An arginine on a loop of the target, the Peptidase M15A C-terminal domain-containing protein from a marine sediment metagenome, meets both the heavy chain (HC) and the light chain (LC) of an antibody Fv. All structures here are predicted, and effects on binding are calculated from them rather than measured.

Target: MTPTFKKLRHFQSVEFFHPEEMQPAFLLLLDNIRDIADTPFRLTSDSRSPDENKRVGGSPTSLHMVGTAVDFVISPWNAAQLWKVVRAVALVESAYSVTFELEISQSPSDRHFHIGLQKKGAGELILAFERAI

Starting design: VH: EVQLQESGPSLVKPSQTLSLTCSVTGDSITSNPWSWIRKFPGNKLEYMGYINSEGDTEYHPSLKSRISITRDTSKNQYYLQLNSVTTEDTATYYCASRSGSVWGAGTTVTVSS VL: DIVLTQSPATLSVTPGDSVSLSCRASQSIIINLHWYQQKSHESPRLLIKYAAVRMSGIPSRFSGSGSGTDFTLSINSVETEDFGMYFCQQSLDEPWTFGGGTKLEIK

Modelled complex:
Amino acid sequence: MTPTFKKLRHFQSVEFFHPEEMQPAFLLLLDNIRDIADTPFRLTSDSRSPDENKRVGGSPTSLHMVGTAVDFVISPWNAAQLWKVVRAVALVESAYSVTFELEISQSPSDRHFHIGLQKKGAGELILAFERAI
Amino acid sequence: EVQLQESGPSLVKPSQTLSLTCSVTGDSITSNPWSWIRKFPGNKLEYMGYINSEGDTEYHPSLKSRISITRDTSKNQYYLQLNSVTTEDTATYYCASRSGSVWGAGTTVTVSS
Amino acid sequence: DIVLTQSPATLSVTPGDSVSLSCRASQSIIINLHWYQQKSHESPRLLIKYAAVRMSGIPSRFSGSGSGTDFTLSINSVETEDFGMYFCQQSLDEPWTFGGGTKLEIK
């Protein structure tokens, strides 16, 4: 278990499938995002091995394979709560001069957020909405 | 809604151990990290330490040799022990969520012979 | 330790005035700066987190700004219930530290 989990406000190591494989910098940024969003994240995916990533149909360059991405759901799933997450990501992106992958699936059977930490540079926001928010 | 309440003695003699209890209602103490903060005469606030959701602790370096923060999940309480107190430990002691979104009312502790 | 310096130490105003309270960090804390209010005989109350995110239930006359080392709490049109102590607090590095406070008092 990394010392980083001890310092997190909103995440315990038991919430992750592969807590030892997560990058400390990403966990700290994710904790900030969660704190700003003020809504619980229920993790559904974190670090993936190459074999696991292939099995779930992930990109060969997936940030999950380097321990810098998570998938999660929030409750309730509505526009107000979704906005809280989007705003939090934008604030952290701007403040830390980092770029996140942000994906929102609104399919009724597969509602989730994906947040991944990309390399330094200009922000990039990827949005997938079934309805306007 | 979450409520916090400190309890313990208001007067402690030098060299003794200061022991305080924080009773938490409206949330489980394993759902959040919880802290102890004190306010000295003269309005100086000090973050003493915290216990996280997994039961791990971090302490202010100046207190590390004499502080202990523990919890009892069955009572939904967490505790402060501060050993070998001096008059410099006279303060109002608060329990709070680590983020500072919820605070107890505070309890004033005087260290005096 | 990261030192937070608040200025002014005391700010005397008439209700209806607009004011700005300063907090300067000894090193960059990015946006990890939070503002608290403490009125007489009350516990601290978190007003603003992460420099600019107003907590639920906090009146819109309170706003925060800044990043890096320089942060400001602004109160537009001070009301009588706003008088009291204001503290900034950083959460970038342990130990977490508070500023010395600004007393907002009636002129």
């Amino acid at each position: 278990m990394t010392p980083t989990f001890k310092k997190l406000r909103h995440f315990q190591s038991v919430e992750f499938f592969h807590p030892e494989e997560m990058q400390p910098a990403f966990l700290l940024l994710l904790d900030n995002i969660r704190d700003i969003a003020d809504t619980p994240f229920r993790l559904t995916s974190d670090s993936r091995s190459p074999d696991e990533n292939k099995r779930v149909g992930g990109s060969p360059t997936s940030l999950h394979m380097v321990g810098t991405a998570v998938d999660f759901v929030i409750s309730p799933w509505n526009a107000a709560q979704l906005w809280k997450v989007v705003r939090a990501v934008a604030l952290v992106e701007s403040a830390y001069s980092v770029t996140f992958e942000l994906e929102i699936s609104q399919s009724p059977s597969d509602r989730h957020f994906h947040i991944g930490l990309q390399k330094k540079g200009a922000g990039e926001l990827i949005l997938a909405f079934e309805r306007a928010i | 809604e979450v409520q916090l309440q400190e309890s313990g003695p208001s007067l402690v003699k030098p060299s003794q151990t200061l022991s305080l209890t924080c009773s938490v209602t409206g949330d489980s103490i394993t759902s959040n990290p919880w802290s102890w903060i004190r306010k000295f005469p003269g309005n100086k606030l000090e973050y003493m330490g915290y216990i996280n959701s997994e039961g791990d602790t971090e302490y202010h370096p100046s207190l590390k040799s004499r502080i202990s923060i523990t919890r009892d999940t069955s009572k939904n309480q967490y505790y402060l022990q501060l050993n070998s107190v001096t008059t410099e430990d006279t303060a109002t002691y608060y329990c709070a969520s680590r983020s500072g979104s919820v605070w107890g009312a505070g309890t004033t502790v005087t260290v005096s012979s | 330790d990261i030192v937070l310096t608040q200025s002014p130490a005391t700010l005397s105003v008439t209700p209806g005035d607009s004011v700005s309270l300063s907090c300067r960090a000894s090193q960059s804390i990015i946006i990890n700066l939070h503002w608290y209010q403490q009125k007489s005989h009350e516990s601290p109350r978190l007003l603003i987190k992460y420099a600019a995110v107003r907590m639920s239930g906090i009146p819109s006359r309170f706003s925060g700004s800044g990043s890096g080392t320089d942060f400001t709490l602004s109160i537009n049109s001070v009301e009588t219930e706003d008088f009291g102590m204001y503290f900034c607090q950083q959460s970038l590095d342990e130990p977490w530290t508070f500023g010395g406070g600004t007393k907002l008092e009636i002129k």

Numbering is sequential along each chain, not by antibody convention. That arginine, target Arg9, lies against HC Pro33 and LC Trp96. Nearby, target Lys6 and Lys7 pair with acidic binder residues, while the LC reaches target helices bearing Asp35, Ile36, Ala95 and Tyr96. The starting design is the current lead.

## Candidate 1

What follows from HC Thr57 to Tyr, LC Lys49 to Gly and LC Ser91 to Gln?

Prediction: The candidate comes out far behind. The original residues hydrogen-bond to target Lys6, the Asp35 backbone and Arg9, respectively. No reliable pose emerges, so new contacts are unknown and blame cannot be apportioned.

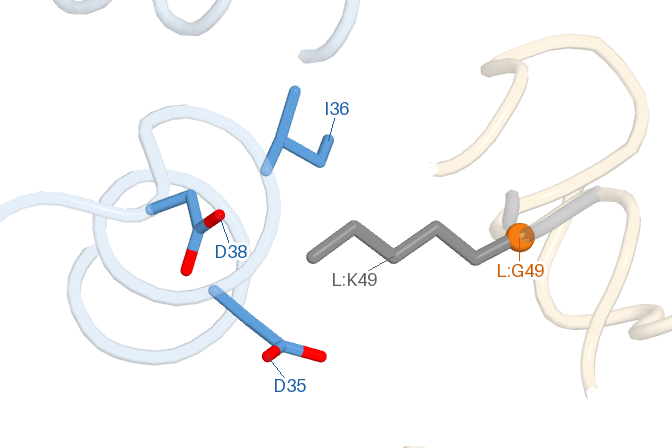
LC Lys49 to Gly, overlaid on the earlier pose, with the old residue gray, the new orange, and target Asp35, Ile36 and Asp38 blue. The close-ups each come from a single predicted structure, whose polar contacts are dashed; the description keeps to bonds found in a majority of the models.

## Candidate 2

How do HC Tyr50 to Asp and HC Ser53 to Leu fare?

Prediction: They are strongly disfavored by the calculation. In the current lead, HC Tyr50 grazes target Lys6 and Lys7, and HC Ser53 rests against target Gln12. The mutant's placement is uncertain, leaving the cause open.

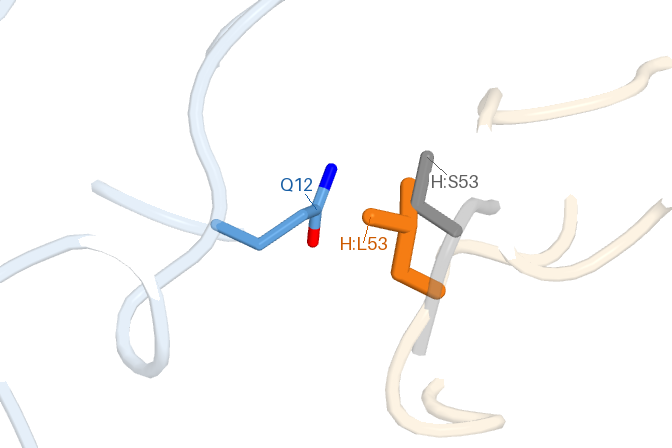
HC Ser53 to Leu beside target Gln12.

## Candidate 3

What about HC Pro33 to Leu, HC Ser53 to Gly and LC Asn32 to Ser?

Prediction: The modelled interface deteriorates sharply, and no dependable arrangement remains. Packing against target Arg9 and Gln12 and a hydrogen bond to target Tyr96 are all at stake, and any could matter.

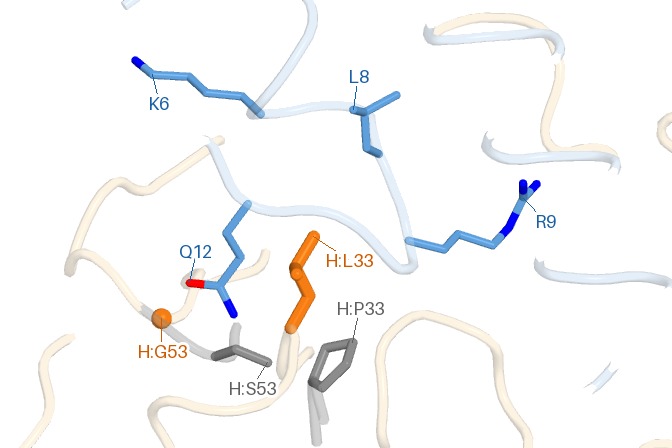
HC Pro33 to Leu and Ser53 to Gly near target Lys6, Leu8, Arg9 and Gln12.

## Candidate 4

Where do HC Asn52 to Asp and HC Asp56 to Gln leave the design?

Prediction: It underperforms badly in silico. Originally, HC Asn52 hydrogen-bonds to the backbone of target Lys6, and HC Asp56 lies against that lysine. Relocating the negative charge may upset this fit, but there is no trustworthy pose to check.

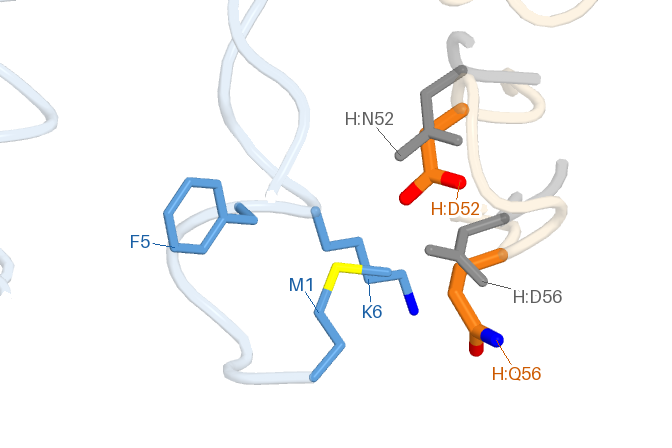
HC Asn52 to Asp and Asp56 to Gln near target Met1, Phe5 and Lys6.

## Candidate 5

What does HC Ser101 to Lys do?

Prediction: It is tolerated, finishing about level with the current lead, and is not kept. The serine has no steady partner, whereas lysine forms a salt bridge with target Asp38. Meanwhile, target Arg9 gains packing from HC Arg98 but loses its hydrogen bond to LC Ser91, so gains and losses may cancel.

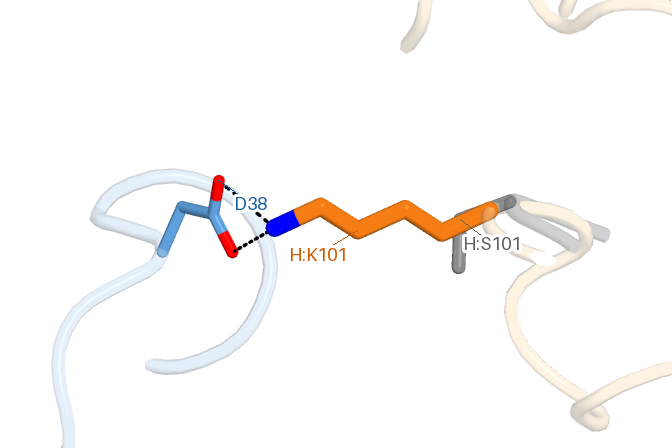
HC Ser101 to Lys beside target Asp38.

## Candidate 6

How does the design respond to HC Arg98 to Ile and LC Tyr50 to Phe?

Prediction: The pair is expected to be severely damaging. HC Arg98 hydrogen-bonds to the target Lys7 backbone, and LC Tyr50 to target Arg9, Asn32 and Asp35. Neither replacement side chain can make such bonds, which may explain why no convincing complex appears.

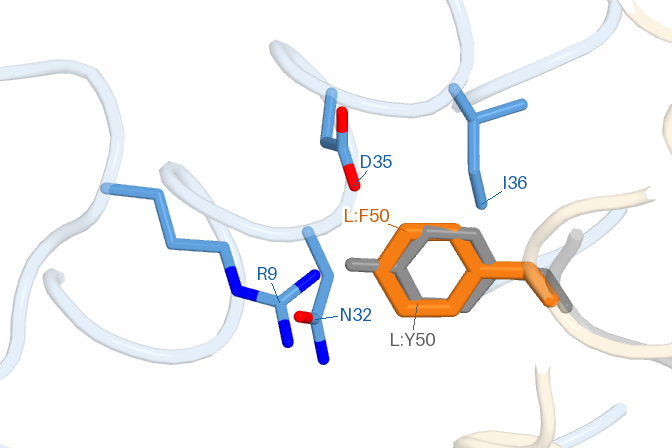
LC Tyr50 to Phe among target Arg9, Asn32, Asp35 and Ile36.

## Candidate 7

What comes of HC Asn52 to Leu with LC Ile30 to Val?

Prediction: The candidate falls far behind, with no settled placement. Leucine cannot keep the hydrogen bond to the target Lys6 backbone, and valine shortens a side chain touching target Ala95 and Tyr96. Their effects cannot be separated.

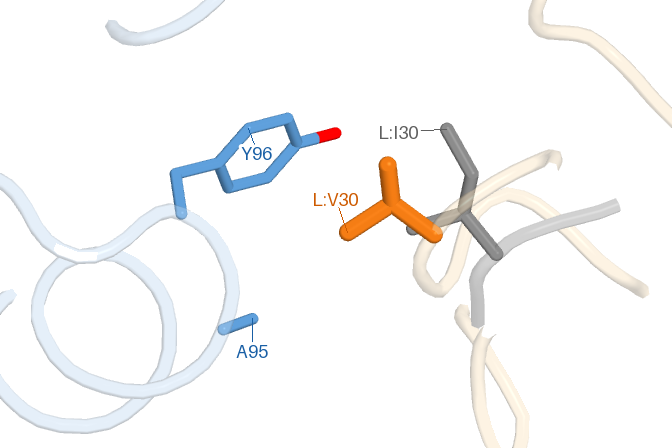
LC Ile30 to Val beside target Ala95 and Tyr96.

## Candidate 8

How do LC Asn32 to Gln and LC Lys49 to Met compare with the current lead?

Prediction: The calculation heavily disfavors them. The originals hydrogen-bond to target Tyr96 and the target Asp35 backbone, respectively. Glutamine's extra length or methionine's lack of an amino group could be responsible, though the new geometry is unresolved.

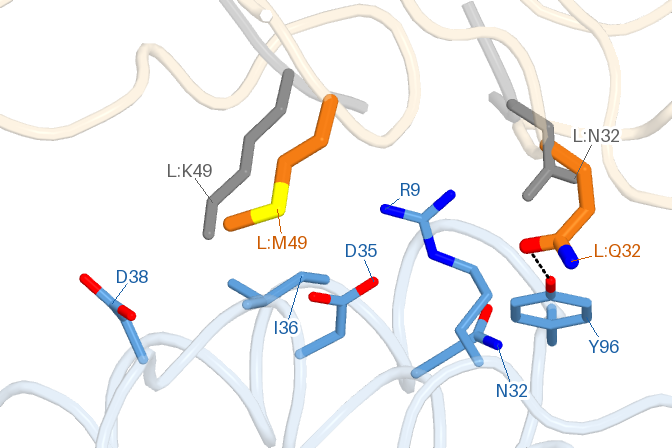
LC Lys49 to Met and Asn32 to Gln near target Arg9, Asn32, Asp35 and Tyr96.

## Candidate 9

What happens with HC Ser53 to Leu, LC Ile31 to Phe and LC Asn32 to Phe?

Prediction: The trio greatly underperforms in silico and cannot be placed reliably. Larger side chains replace those meeting target Gln12, Ala95 and Tyr96. Crowding or loss of the hydrogen bond to Tyr96 is plausible, but no single mutation is implicated.

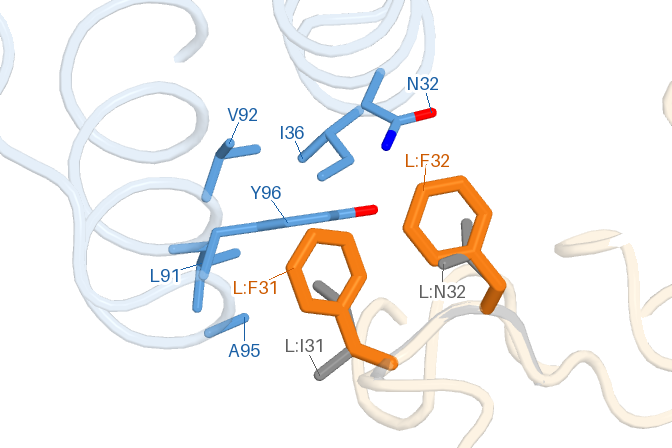
LC Ile31 to Phe and Asn32 to Phe, overlaid on the earlier pose, near target Ile36, Val92, Ala95 and Tyr96.

## Candidate 10

What is the effect of HC Glu58 to Tyr, LC Ile31 to Lys and LC Glu94 to Asp?

Prediction: The modelled interface deteriorates drastically. Tyrosine cannot preserve the salt bridge to target Lys6, lysine brings charge to a nonpolar contact with target Ala95, and aspartate shortens the partner of target Lys7. Without a credible pose, these remain only possible causes.

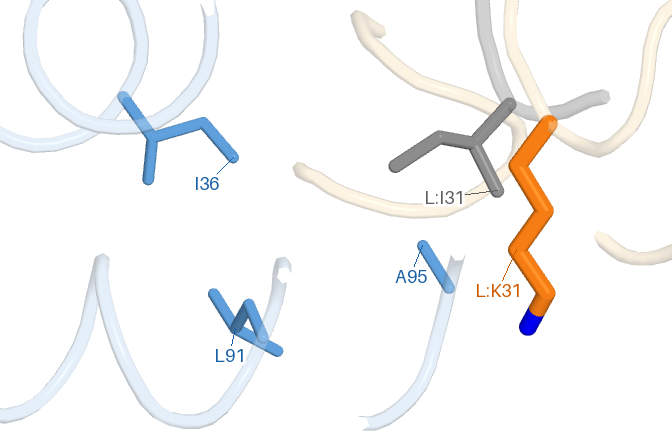
LC Ile31 to Lys near target Ile36, Leu91 and Ala95.

## Candidate 11

How does LC Lys49 to Gln fare alone?

Prediction: It comes out far behind, leaving the complex ill-defined. This framework lysine hydrogen-bonds to the target Asp35 backbone. Its positive charge probably suits that acidic neighborhood, consistent with the setbacks involving glycine and methionine here.

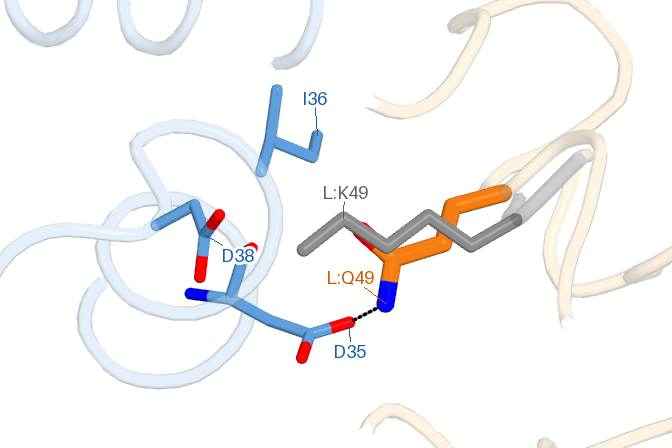
LC Lys49 to Gln near target Asp35, Ile36 and Asp38.

## Candidate 12

What follows from LC Met55 to Leu with LC Glu94 to Asp?

Prediction: The candidate comes out ahead and becomes the current lead. Aspartate retains glutamate's salt bridge to target Lys7, while neither residue at LC 55 steadily touches the target. These contacts do not explain the gain.

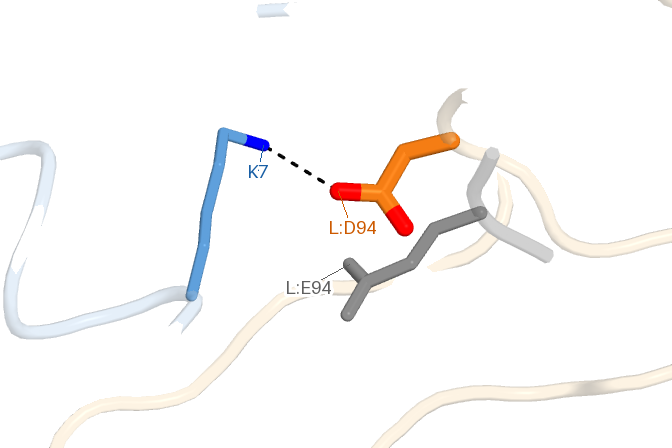
LC Glu94 to Asp beside target Lys7.

## Candidate 13

What does LC Ile31 to Phe do on this background?

Prediction: The modelled interface improves, and the mutation is carried forward. Isoleucine touches target Leu91 and Ala95 in the current lead; phenylalanine spreads across target Ile36, Val92, Ala95 and Tyr96. The broader ring probably covers this hydrophobic patch better. Candidate 9 may therefore have suffered from its other mutations or its different background.

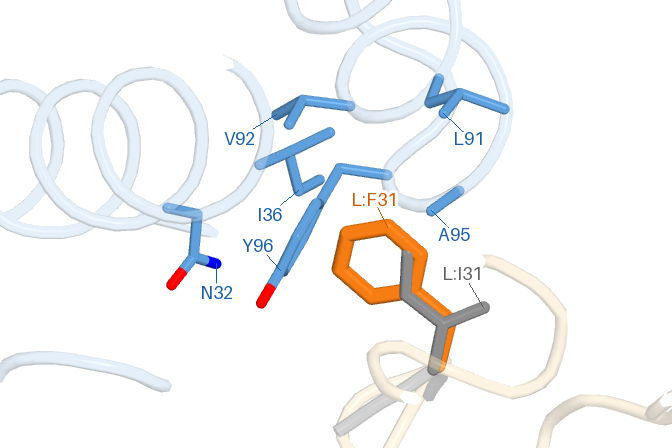
LC Ile31 to Phe among target Ile36, Leu91, Val92, Ala95 and Tyr96.

## Candidate 14

What about adding HC Asn52 to Ser, HC Ser99 to Thr and LC Ile29 to Val?

Prediction: The set is favored by the calculation and kept. HC Ser52 gives up the backbone hydrogen bond and only brushes target Lys6, so that bond appears dispensable here. HC Thr99 leans on target Arg9, where serine had no steady contact, and LC 29 still has no regular partner. Threonine's added methyl group may help, but its contribution is not isolated.

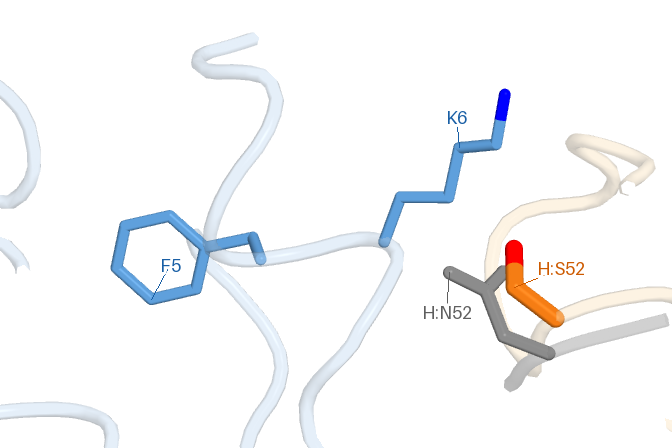
HC Asn52 to Ser near target Phe5 and Lys6.

## The resulting design

Candidate 14 is best overall, far ahead of the start in the prediction and with a confidently modelled interface. It carries HC Ser52 and Thr99, and LC Val29, Phe31, Leu55 and Asp94.

Final design: VH: EVQLQESGPSLVKPSQTLSLTCSVTGDSITSNPWSWIRKFPGNKLEYMGYISSEGDTEYHPSLKSRISITRDTSKNQYYLQLNSVTTEDTATYYCASRTGSVWGAGTTVTVSS VL: DIVLTQSPATLSVTPGDSVSLSCRASQSVIFNLHWYQQKSHESPRLLIKYAAVRLSGIPSRFSGSGSGTDFTLSINSVETEDFGMYFCQQSLDDPWTFGGGTKLEIK

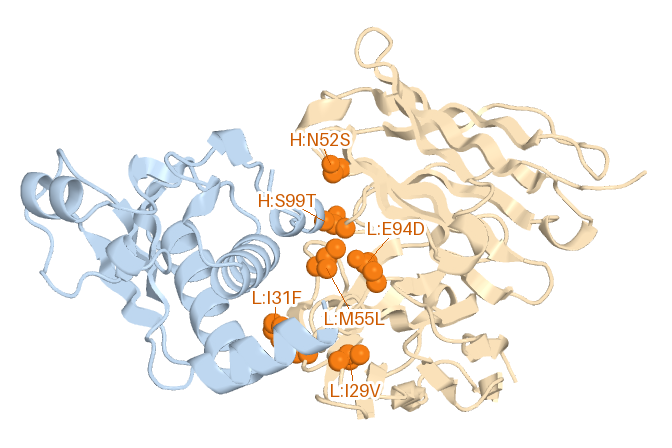
The whole final complex, with the target pale blue, the binder pale orange and mutated side chains as orange spheres.

## What this target wants

The predictions favor an aromatic ring at LC 31 against the target's hydrophobic helical patch, and lysine at LC 49, which in the final model also forms a salt bridge with target Asp35. Single mutations support both preferences.

Other guidance rests on contacts and combined mutations. The favored design offers acids at HC 58 and LC 94 to target Lys6 and Lys7. It surrounds target Arg9 with packing from HC Pro33, HC Thr99 and LC Trp96, plus a hydrogen bond from LC Ser91. Polar groups link HC Tyr50 to the target Lys6 backbone, HC Glu54 to target Ser13, LC Asn32 to target Tyr96, and LC Tyr50 to target Asp35.

The calculations discourage neutralizing LC 49 and, less specifically, combinations that replace LC Asn32, LC Tyr50 or the small HC Ser53, or put charge at LC 31. An extra salt bridge from HC 101 brings no computed advantage.